The starting design was a nanobody (VHH) of 118 residues, set against the molybdopterin synthase sulfur carrier subunit from Alphaproteobacteria. All structures and binding outcomes here were computed predictions of the interface, and none was backed by experiment.

Target sequence: MTNVGHNSGDAAASQRHVVTVSLPTALVRLFPGSPNQVQIEARDVAEVVDGLEERWPGMRDRLTDSRPSIRKHLNIFVGADKAQLDTPVSAGTKVTILTAMSGG

Starting nanobody: QVQLVEYGGGSVQAGGYLRLSCVASGSTEIPDVFGWYRQAPGKERELVASIDSDGSAFYADSVKGRFTISRDNAKNTVYLQMNSLKPEDTAVYYCAALISWESGPLYWGQGTQVTVSS

Structure prediction before any mutation:
């Protein structure tokens, strides 16, 4: 949608969407009280990570490095597509966080 | 089976220091993650610090700048250096280890008491 014009100040106009985030079992074990699935309001994967961190402090550090980027032992998917932190999310989309395959 | 034993708890006055250690035995693998957790009476267990196998560390905001987590993979041991201790740091401290991100369970120690008096 092009209602944001040519002004950089409109970046925050994007609507957040409620997405279901699936967490890997190892992450759930490291953060007592966290569930295997959780609903987060977000515009992109970075905001999904921010939402997880707000609820369970330390999750951002386990999911991303200081560059920032998604840690190499993890993959994050938006629907069927492998994602990066700036990958947008849309309503009804499942965000899946998985451990990477050991073949790497 | 993996067993974790914590050492180094005790009583100190505010402003003091302690160094906790936790030895993991019964594993042929170094853990992917070590963590230190704490639980004060009537409160939920909270993550204090964690460290992965390549040395990347996380610290809870309440301990940043005062506590340092480190690990010695040759000894299968994790440490928590606790400086500038405050009465609110009083808790039972638990070591935990995740052997493998892919499928390993999280193992827990029995805990060691840390008491900081004013």

Residues were numbered sequentially along each chain, without an antibody numbering scheme.

The nanobody sat against a helical stretch of the target that included Ala26, Arg29 and Leu30. From CDR3, Leu98 and Trp101 rested on Ala26 and Leu30, with Trp101 also reaching the target's His73 and Thr99. The binder's Leu106 lay against Arg29 and Leu30, its Gly104 made a backbone hydrogen bond to Arg29, and its Glu102 bonded to the backbone of the target's Ser102.

Val33 of CDR1 also touched Leu30. In the framework, Tyr37 hydrogen-bonded to the Leu30 backbone and leaned on the target's Pro32, while Leu47 met the target's Phe31. In CDR2, Asp52 formed salt bridges with the target's Arg62 and Arg71, Ser56 hydrogen-bonded to the same arginines, and Phe58 covered the target's Pro57, Gly58 and Asp61.

## Candidate 1: position 104

Model output for tyrosine in place of Gly104 indicated greatly impaired binding to the target. This CDR3 glycine had hydrogen-bonded through its backbone to the target's Arg29, and the variant could not be placed reliably. Glycine takes little room and allows unusual backbone angles, so an aromatic ring may have crowded the helix or reshaped the loop. The starting design remained the running best.

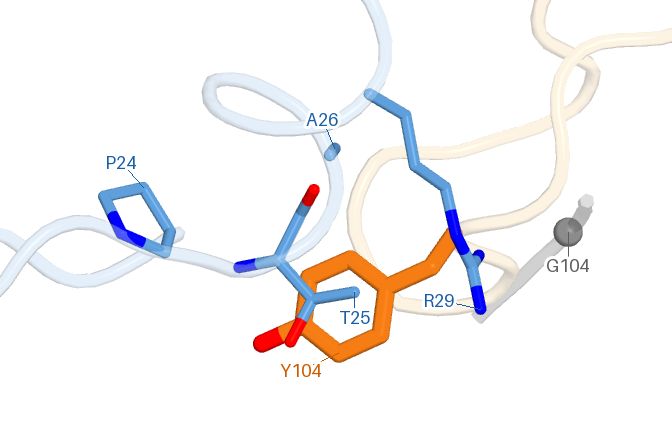
Tyrosine (new side chain, orange) in place of Gly104 (old residue, gray), overlaid on the earlier pose near the target's Thr25, Ala26 and Arg29 (blue). Only one of the repeated predictions is pictured each time, with dashes for its possible hydrogen bonds; the text goes by what most predictions agree on, which may be fewer bonds.

## Candidate 2: position 98

Once tyrosine was in the sequence in place of Leu98, predicted affinity was far lower. The CDR3 leucine had nestled against the target's Ala26 and Leu30, whereas the variant found no dependable binding arrangement. A longer, rigid side chain with a polar tip was probably a poor match for that small nonpolar patch.

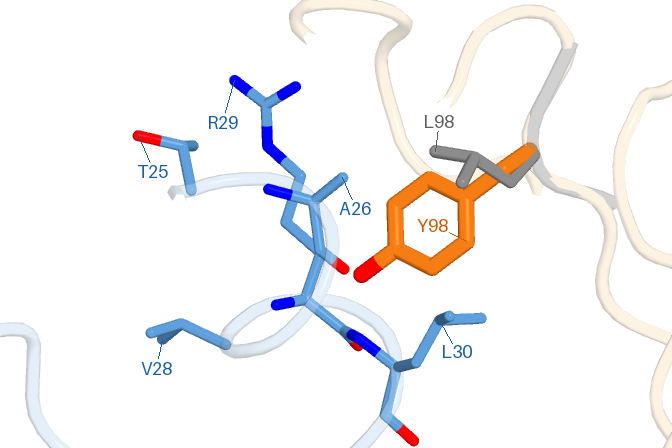
Tyrosine in place of Leu98, superimposed on the earlier pose beside the target's Ala26, Arg29 and Leu30.

## Candidate 3: position 50

The variant with alanine in place of Ser50 showed sharply reduced binding in the prediction. This CDR2 serine had only grazed the target's Arg62, yet without it the position of the nanobody became uncertain. So faint a contact did not explain the loss, although the hydroxyl may have helped organize the binder itself.

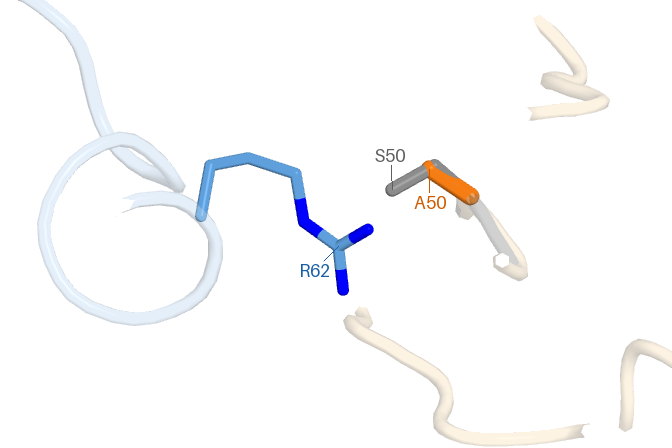
Alanine in place of Ser50, overlaid on the earlier pose with the target's Arg62.

## Candidate 4: position 104

When introduced into this binder, glutamate in place of Gly104 severely impaired modelled binding. A negative charge might in principle have paired with the target's Arg29, but no trustworthy complex emerged to replace the one with glycine's backbone bond. Since tyrosine had fared similarly, the likelier problem was having a sizeable side chain at this point in CDR3, whatever its charge.

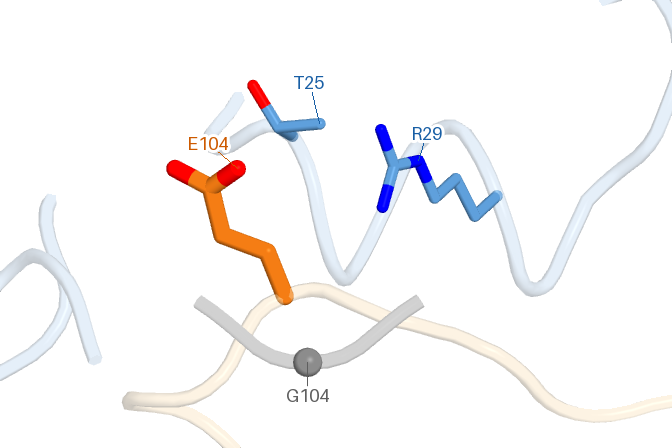
Glutamate in place of Gly104, with the target's Thr25 and Arg29.

## Candidate 5: position 102

When tyrosine was put in place of Glu102, contact with the target was predicted to strengthen. The CDR3 glutamate had hydrogen-bonded to the backbone of the target's Ser102, and the tyrosine instead lay against the target's Ala100. A neutral residue with a polar tip may have suited this loop better than a carboxylate, which is costly to draw out of water. The substitution was carried forward in the new running best.

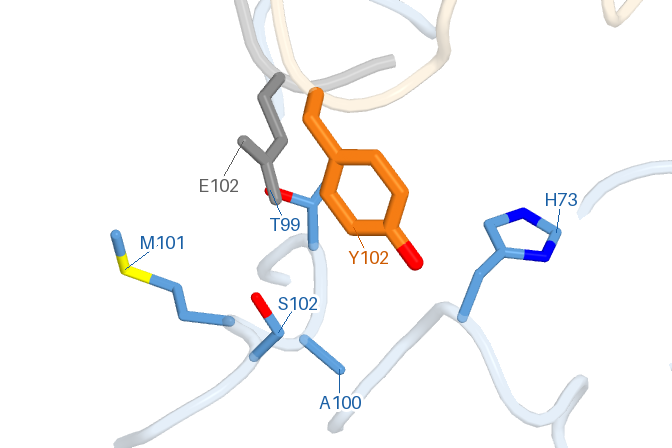
Tyrosine in place of Glu102, near the target's Thr99, Ala100, Met101 and Ser102.

## Candidate 6: position 98

Model output for alanine in place of Leu98 pointed to a large loss of binding. Leucine's contacts with the target's Ala26 and Leu30 gave way to an unresolved arrangement. Alanine kept the nonpolar character but probably left a gap. Taken with the tyrosine result, this suggested that the site needed a close fit.

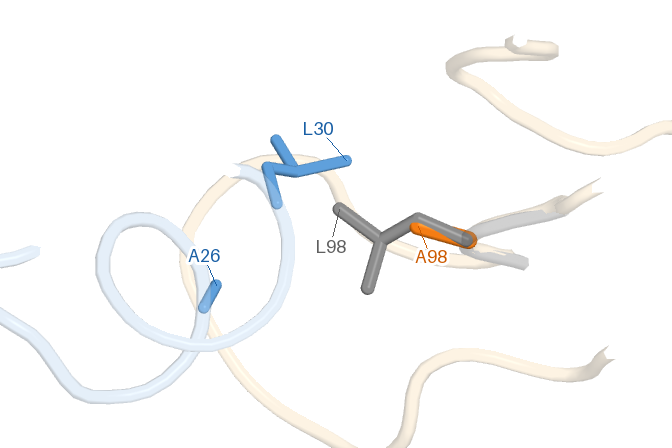
Alanine in place of Leu98, set on the earlier pose next to the target's Ala26 and Leu30.

## Candidate 7: position 52

With tyrosine in place of Asp52, affinity was expected to be much lower. In CDR2, the aspartate had pressed against the target's Arg62 and formed salt bridges with it and Arg71. The variant could not be positioned with any certainty. Tyrosine can stack on arginine, but it offers no negative charge and needs more space, and either difference could have mattered.

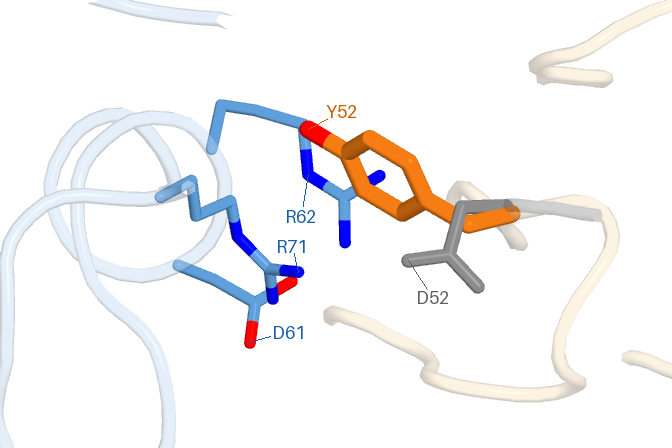
Tyrosine in place of Asp52, overlaid on the earlier pose by the target's Asp61, Arg62 and Arg71.

## Candidate 8: position 106

The variant with glutamate in place of Leu106 showed greatly reduced computed binding. This CDR3 leucine had lain across the target's Arg29 and Leu30, and no credible pose survived its replacement. Any attraction to the arginine was apparently outweighed by losing nonpolar surface and bringing a charge close to Leu30.

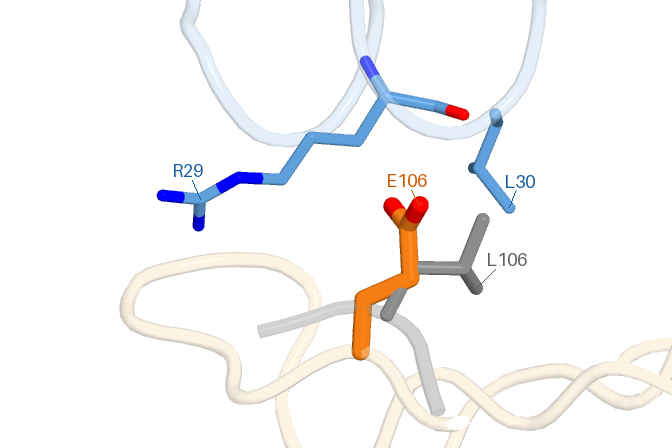
Glutamate in place of Leu106, superimposed on the earlier pose with the target's Arg29 and Leu30.

## Candidate 9: position 51

Introduced into CDR2, aspartate in place of Ile51 badly impaired predicted binding. The isoleucine had been only marginally in touch with the target's Arg62, so direct contacts gave little explanation for the variant's ill-defined placement. This residue commonly points into the core of a nanobody, where a charge could have disturbed the loop's support.

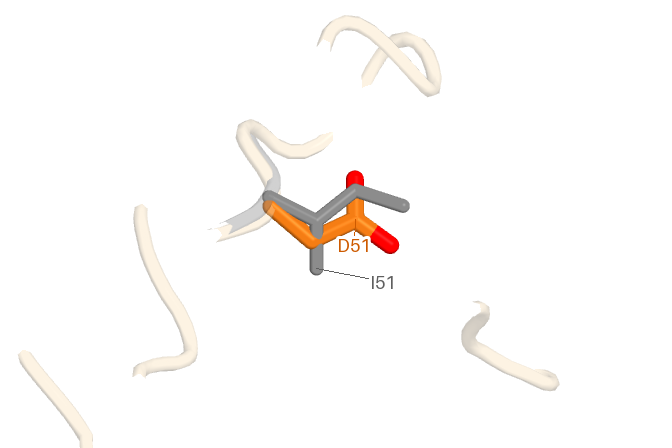
Aspartate in place of Ile51, overlaid on the earlier pose, with no target residue near enough to be drawn.

## Candidate 10: position 52

When leucine was put in place of Asp52, modelled contact with the target weakened drastically. Aspartate's salt bridges to the target's Arg62 and Arg71 were no longer possible, and the complex was left without a reliable geometry. Leucine is much closer to aspartate in shape than tyrosine is, so the two results together implicated the missing carboxylate more than bulk.

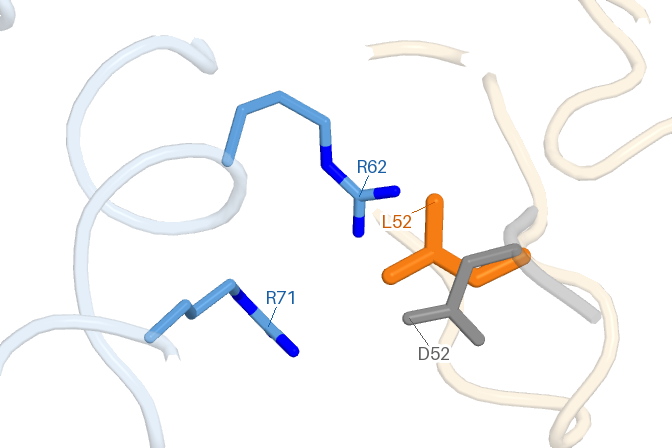
Leucine in place of Asp52, set on the earlier pose beside the target's Arg62 and Arg71.

## Candidate 11: position 58

Model output for tryptophan in place of Phe58 indicated improved binding to the target. In the running best, this CDR2 phenylalanine had covered the target's Pro57 and Gly58. Tryptophan kept both and extended to Asp61, plausibly because its broader ring spread further over the shallow surface that proline and glycine offer.

The rest of the interface shifted too. The binder's framework Trp108 came to rest on the target's Pro32, while Val33 left Leu30, Trp101 left Leu27, and Ser56 lost its backbone hydrogen bond to Arg62. The gain may therefore have reflected a resettling of the whole nanobody. Trp58 joined Tyr102 in the running best.

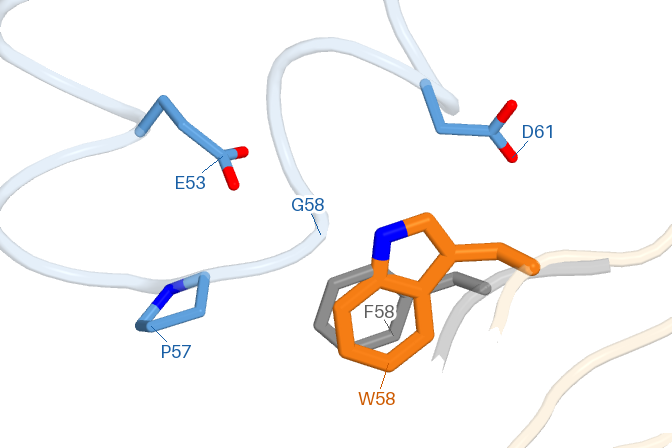
Tryptophan in place of Phe58, with the target's Glu53, Pro57, Gly58 and Asp61.

## Candidate 12: position 101

Once aspartate stood in place of Trp101, predicted affinity was far lower. The CDR3 tryptophan had spanned the target's Ala26, Leu30, Arg62 and His73, linking the helical patch to its neighbors. The variant had no well-supported binding mode. A short, charged side chain presumably could not fill that space, even with an arginine nearby.

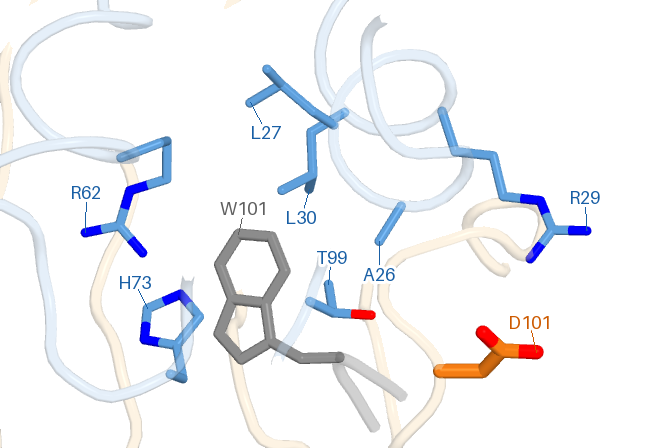
Aspartate in place of Trp101, overlaid on the earlier pose among the target's Ala26, Leu30, Arg62 and His73.

## Candidate 13: position 98

The variant with phenylalanine in place of Leu98 showed much poorer binding in the model. Where leucine had fitted against the target's Ala26 and Leu30, phenylalanine yielded no convincing interface. This argued against blaming tyrosine's hydroxyl alone for the earlier loss, since the ring itself seemed too large or too flat.

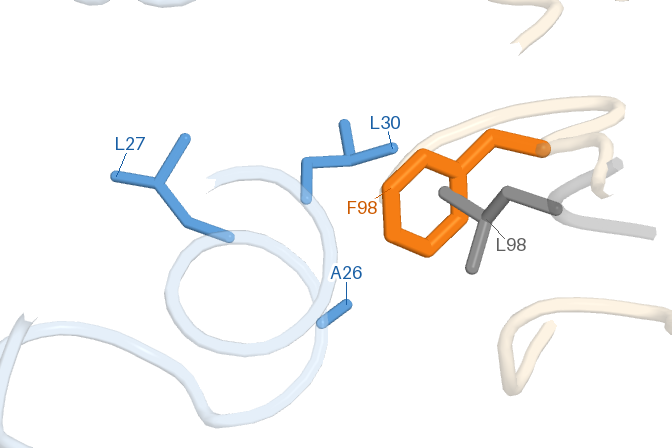
Phenylalanine in place of Leu98, near the target's Ala26, Leu27 and Leu30.

## Candidate 14: position 98

When introduced into this binder, isoleucine in place of Leu98 heavily impaired predicted binding. Leucine's seat on the target's Ala26 and Leu30 was again replaced by an uncertain pose. The two residues have the same volume and similar hydrophobicity, but isoleucine branches nearer the backbone. The requirement thus appeared to extend to shape.

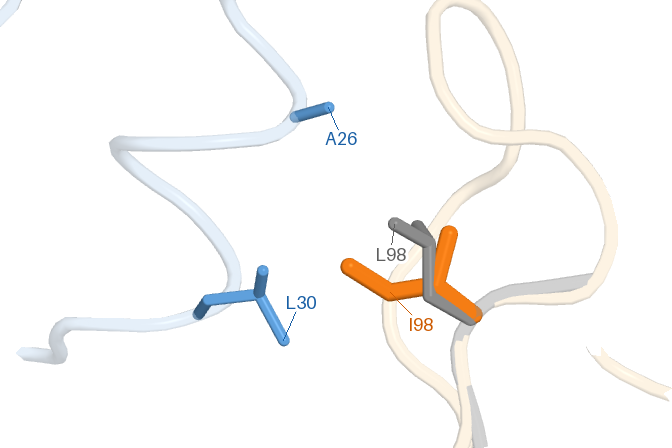
Isoleucine in place of Leu98, superimposed on the earlier pose with the target's Ala26 and Leu30.

## Candidate 15: position 102

When leucine was put in place of Tyr102, contact with the target was expected to weaken greatly. By this stage the CDR3 tyrosine only brushed the target's Thr99 and Ala100, yet the leucine variant could not be docked dependably. Those light contacts did not account for the drop. A wholly nonpolar side chain may have been unsuitable at this edge of the interface.

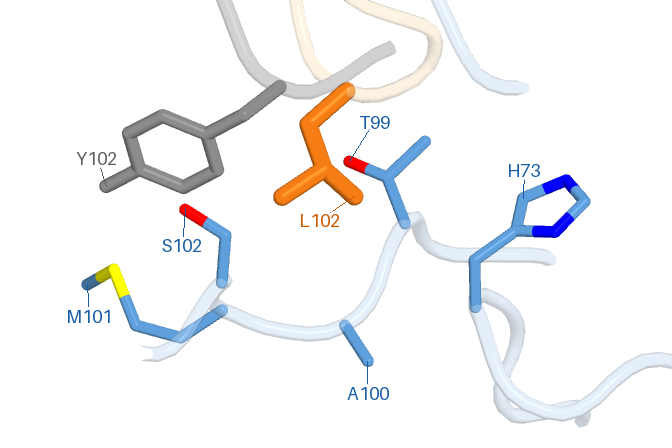
Leucine in place of Tyr102, overlaid on the earlier pose near the target's Thr99, Ala100 and Met101.

## Candidate 16: position 98

Model output for proline in place of Leu98 indicated severely impaired binding. No stable placement was predicted to succeed leucine's packing against the target's Ala26 and Leu30. Proline has less reach, lacks a backbone NH and restricts the chain, so it may have distorted the base of CDR3 as well as underfilling the site.

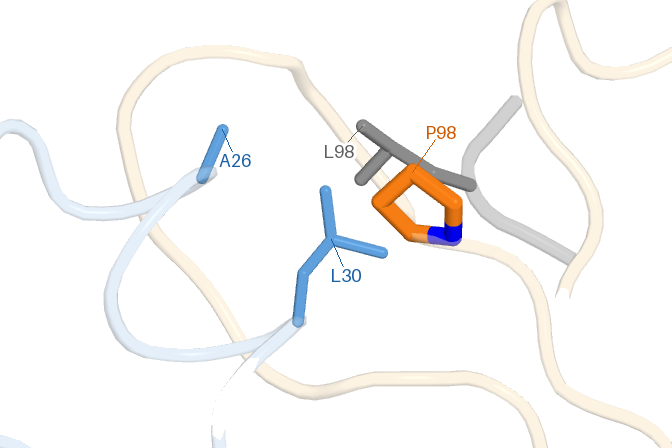
Proline in place of Leu98, set on the earlier pose beside the target's Ala26 and Leu30.

## Candidate 17: position 101

With tyrosine in place of Trp101, computed affinity was much lower. Tryptophan had bridged the target's Ala26, Leu30, Arg62 and His73, and the smaller ring left the pose in doubt. Aromatic character alone was apparently insufficient. As aspartate had also lost heavily, the full extent of the indole seemed to matter.

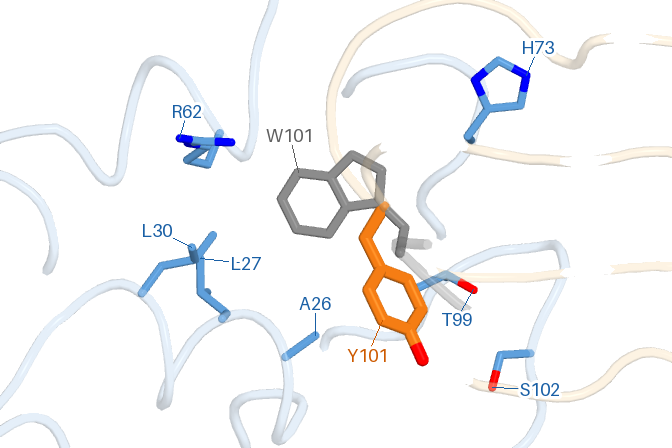
Tyrosine in place of Trp101, with the target's Ala26, Leu27, Leu30, Arg62 and His73.

## Candidate 18: position 102

The variant with serine in place of Tyr102 showed essentially unchanged binding in the prediction. Tyrosine had skimmed the target's Thr99 and Ala100, and serine made similarly light contact with the target's Met101. The ring therefore looked dispensable. Both residues are neutral and carry a hydroxyl, which may be what set them apart from glutamate and leucine. The running best kept Tyr102.

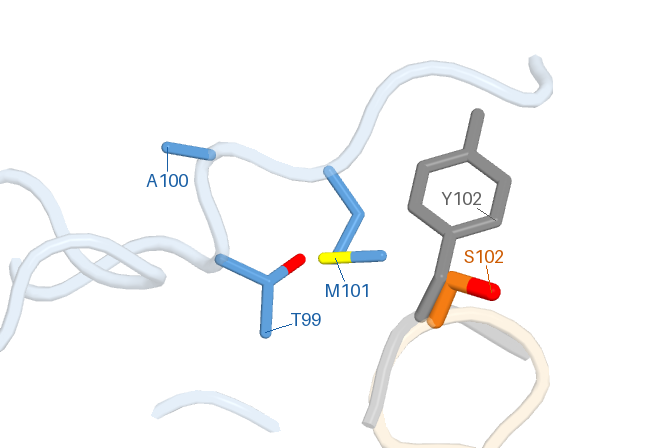
Serine in place of the binder's Tyr102, near the target's Thr99, Ala100 and Met101.

## Candidate 19: position 105

When introduced into CDR3, aspartate in place of Pro105 improved predicted binding to the target. Both residues made only glancing contact with the target's Arg29, and the binder's neighboring Leu106 lost its contact with Leu30, so the contacts did not explain the gain. No salt bridge appeared, but a longer-range attraction to Arg29 or a freer backbone might have helped. Asp105 was carried forward.

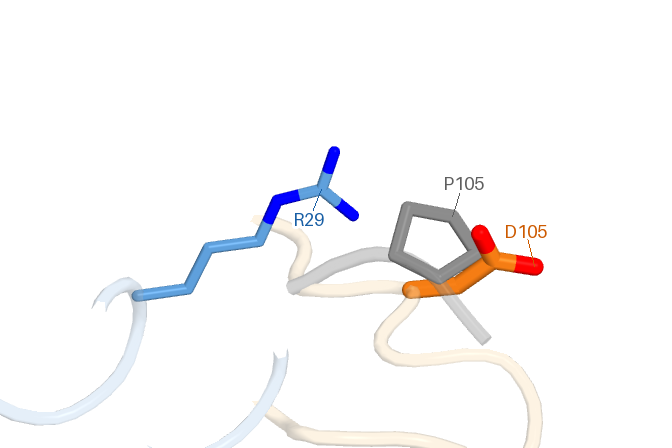
Aspartate in place of Pro105, beside the target's Arg29.

## The overall best and what the target favored

The best design carried tryptophan in place of Phe58, tyrosine in place of Glu102 and aspartate in place of Pro105. It was predicted to bind far better than the starting design, and its interface was modelled with confidence.

Final nanobody: QVQLVEYGGGSVQAGGYLRLSCVASGSTEIPDVFGWYRQAPGKERELVASIDSDGSAWYADSVKGRFTISRDNAKNTVYLQMNSLKPEDTAVYYCAALISWYSGDLYWGQGTQVTVSS

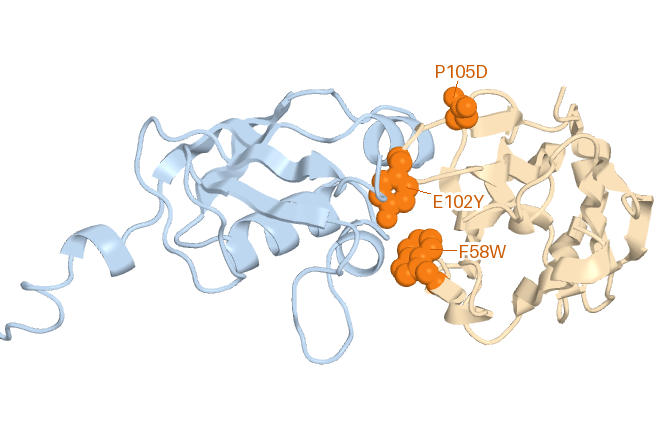
The whole final complex, with the target in pale blue, the binder in pale orange and the side chains that differ from the start as orange spheres.

The predictions favored a closely fitted nonpolar cover for the target's helix around Ala26 and Leu30. At binder position 98 this meant leucine, as larger, smaller and differently branched residues all lost heavily. At 101 it meant tryptophan, which in the final model reached the target's Ala26, Leu27, Leu30, Arg62, His73 and Thr99. Along the target's Arg29, the preferred CDR3 residues were glycine at 104 for its backbone bond, aspartate at 105 and leucine at 106.

Around this center, the binder's Tyr37 held its hydrogen bond to the Leu30 backbone and shared the target's Pro32 with Trp108, while Leu47 met Phe31. None of these framework positions was varied. Position 58 favored a broad aromatic ring over the target's Pro57, Gly58 and Asp61. Position 102 accepted a neutral hydroxyl-bearing residue, with tyrosine finally resting on the target's Met101 and Ser102. The predictions also favored keeping Ser50, Ile51 and Asp52 in CDR2, although Asp52's earlier salt bridges were not among the final contacts.

The changes to avoid, by these predictions, were reshaping Leu98, shrinking Trp101, adding a sizeable side chain at 104, placing leucine at 102 and removing the carboxylate at 52. A nearby target arginine was not reason enough to add an acid, since the same kind of charge that helped at binder position 105 was strongly disfavored at 51, 101, 104 and 106.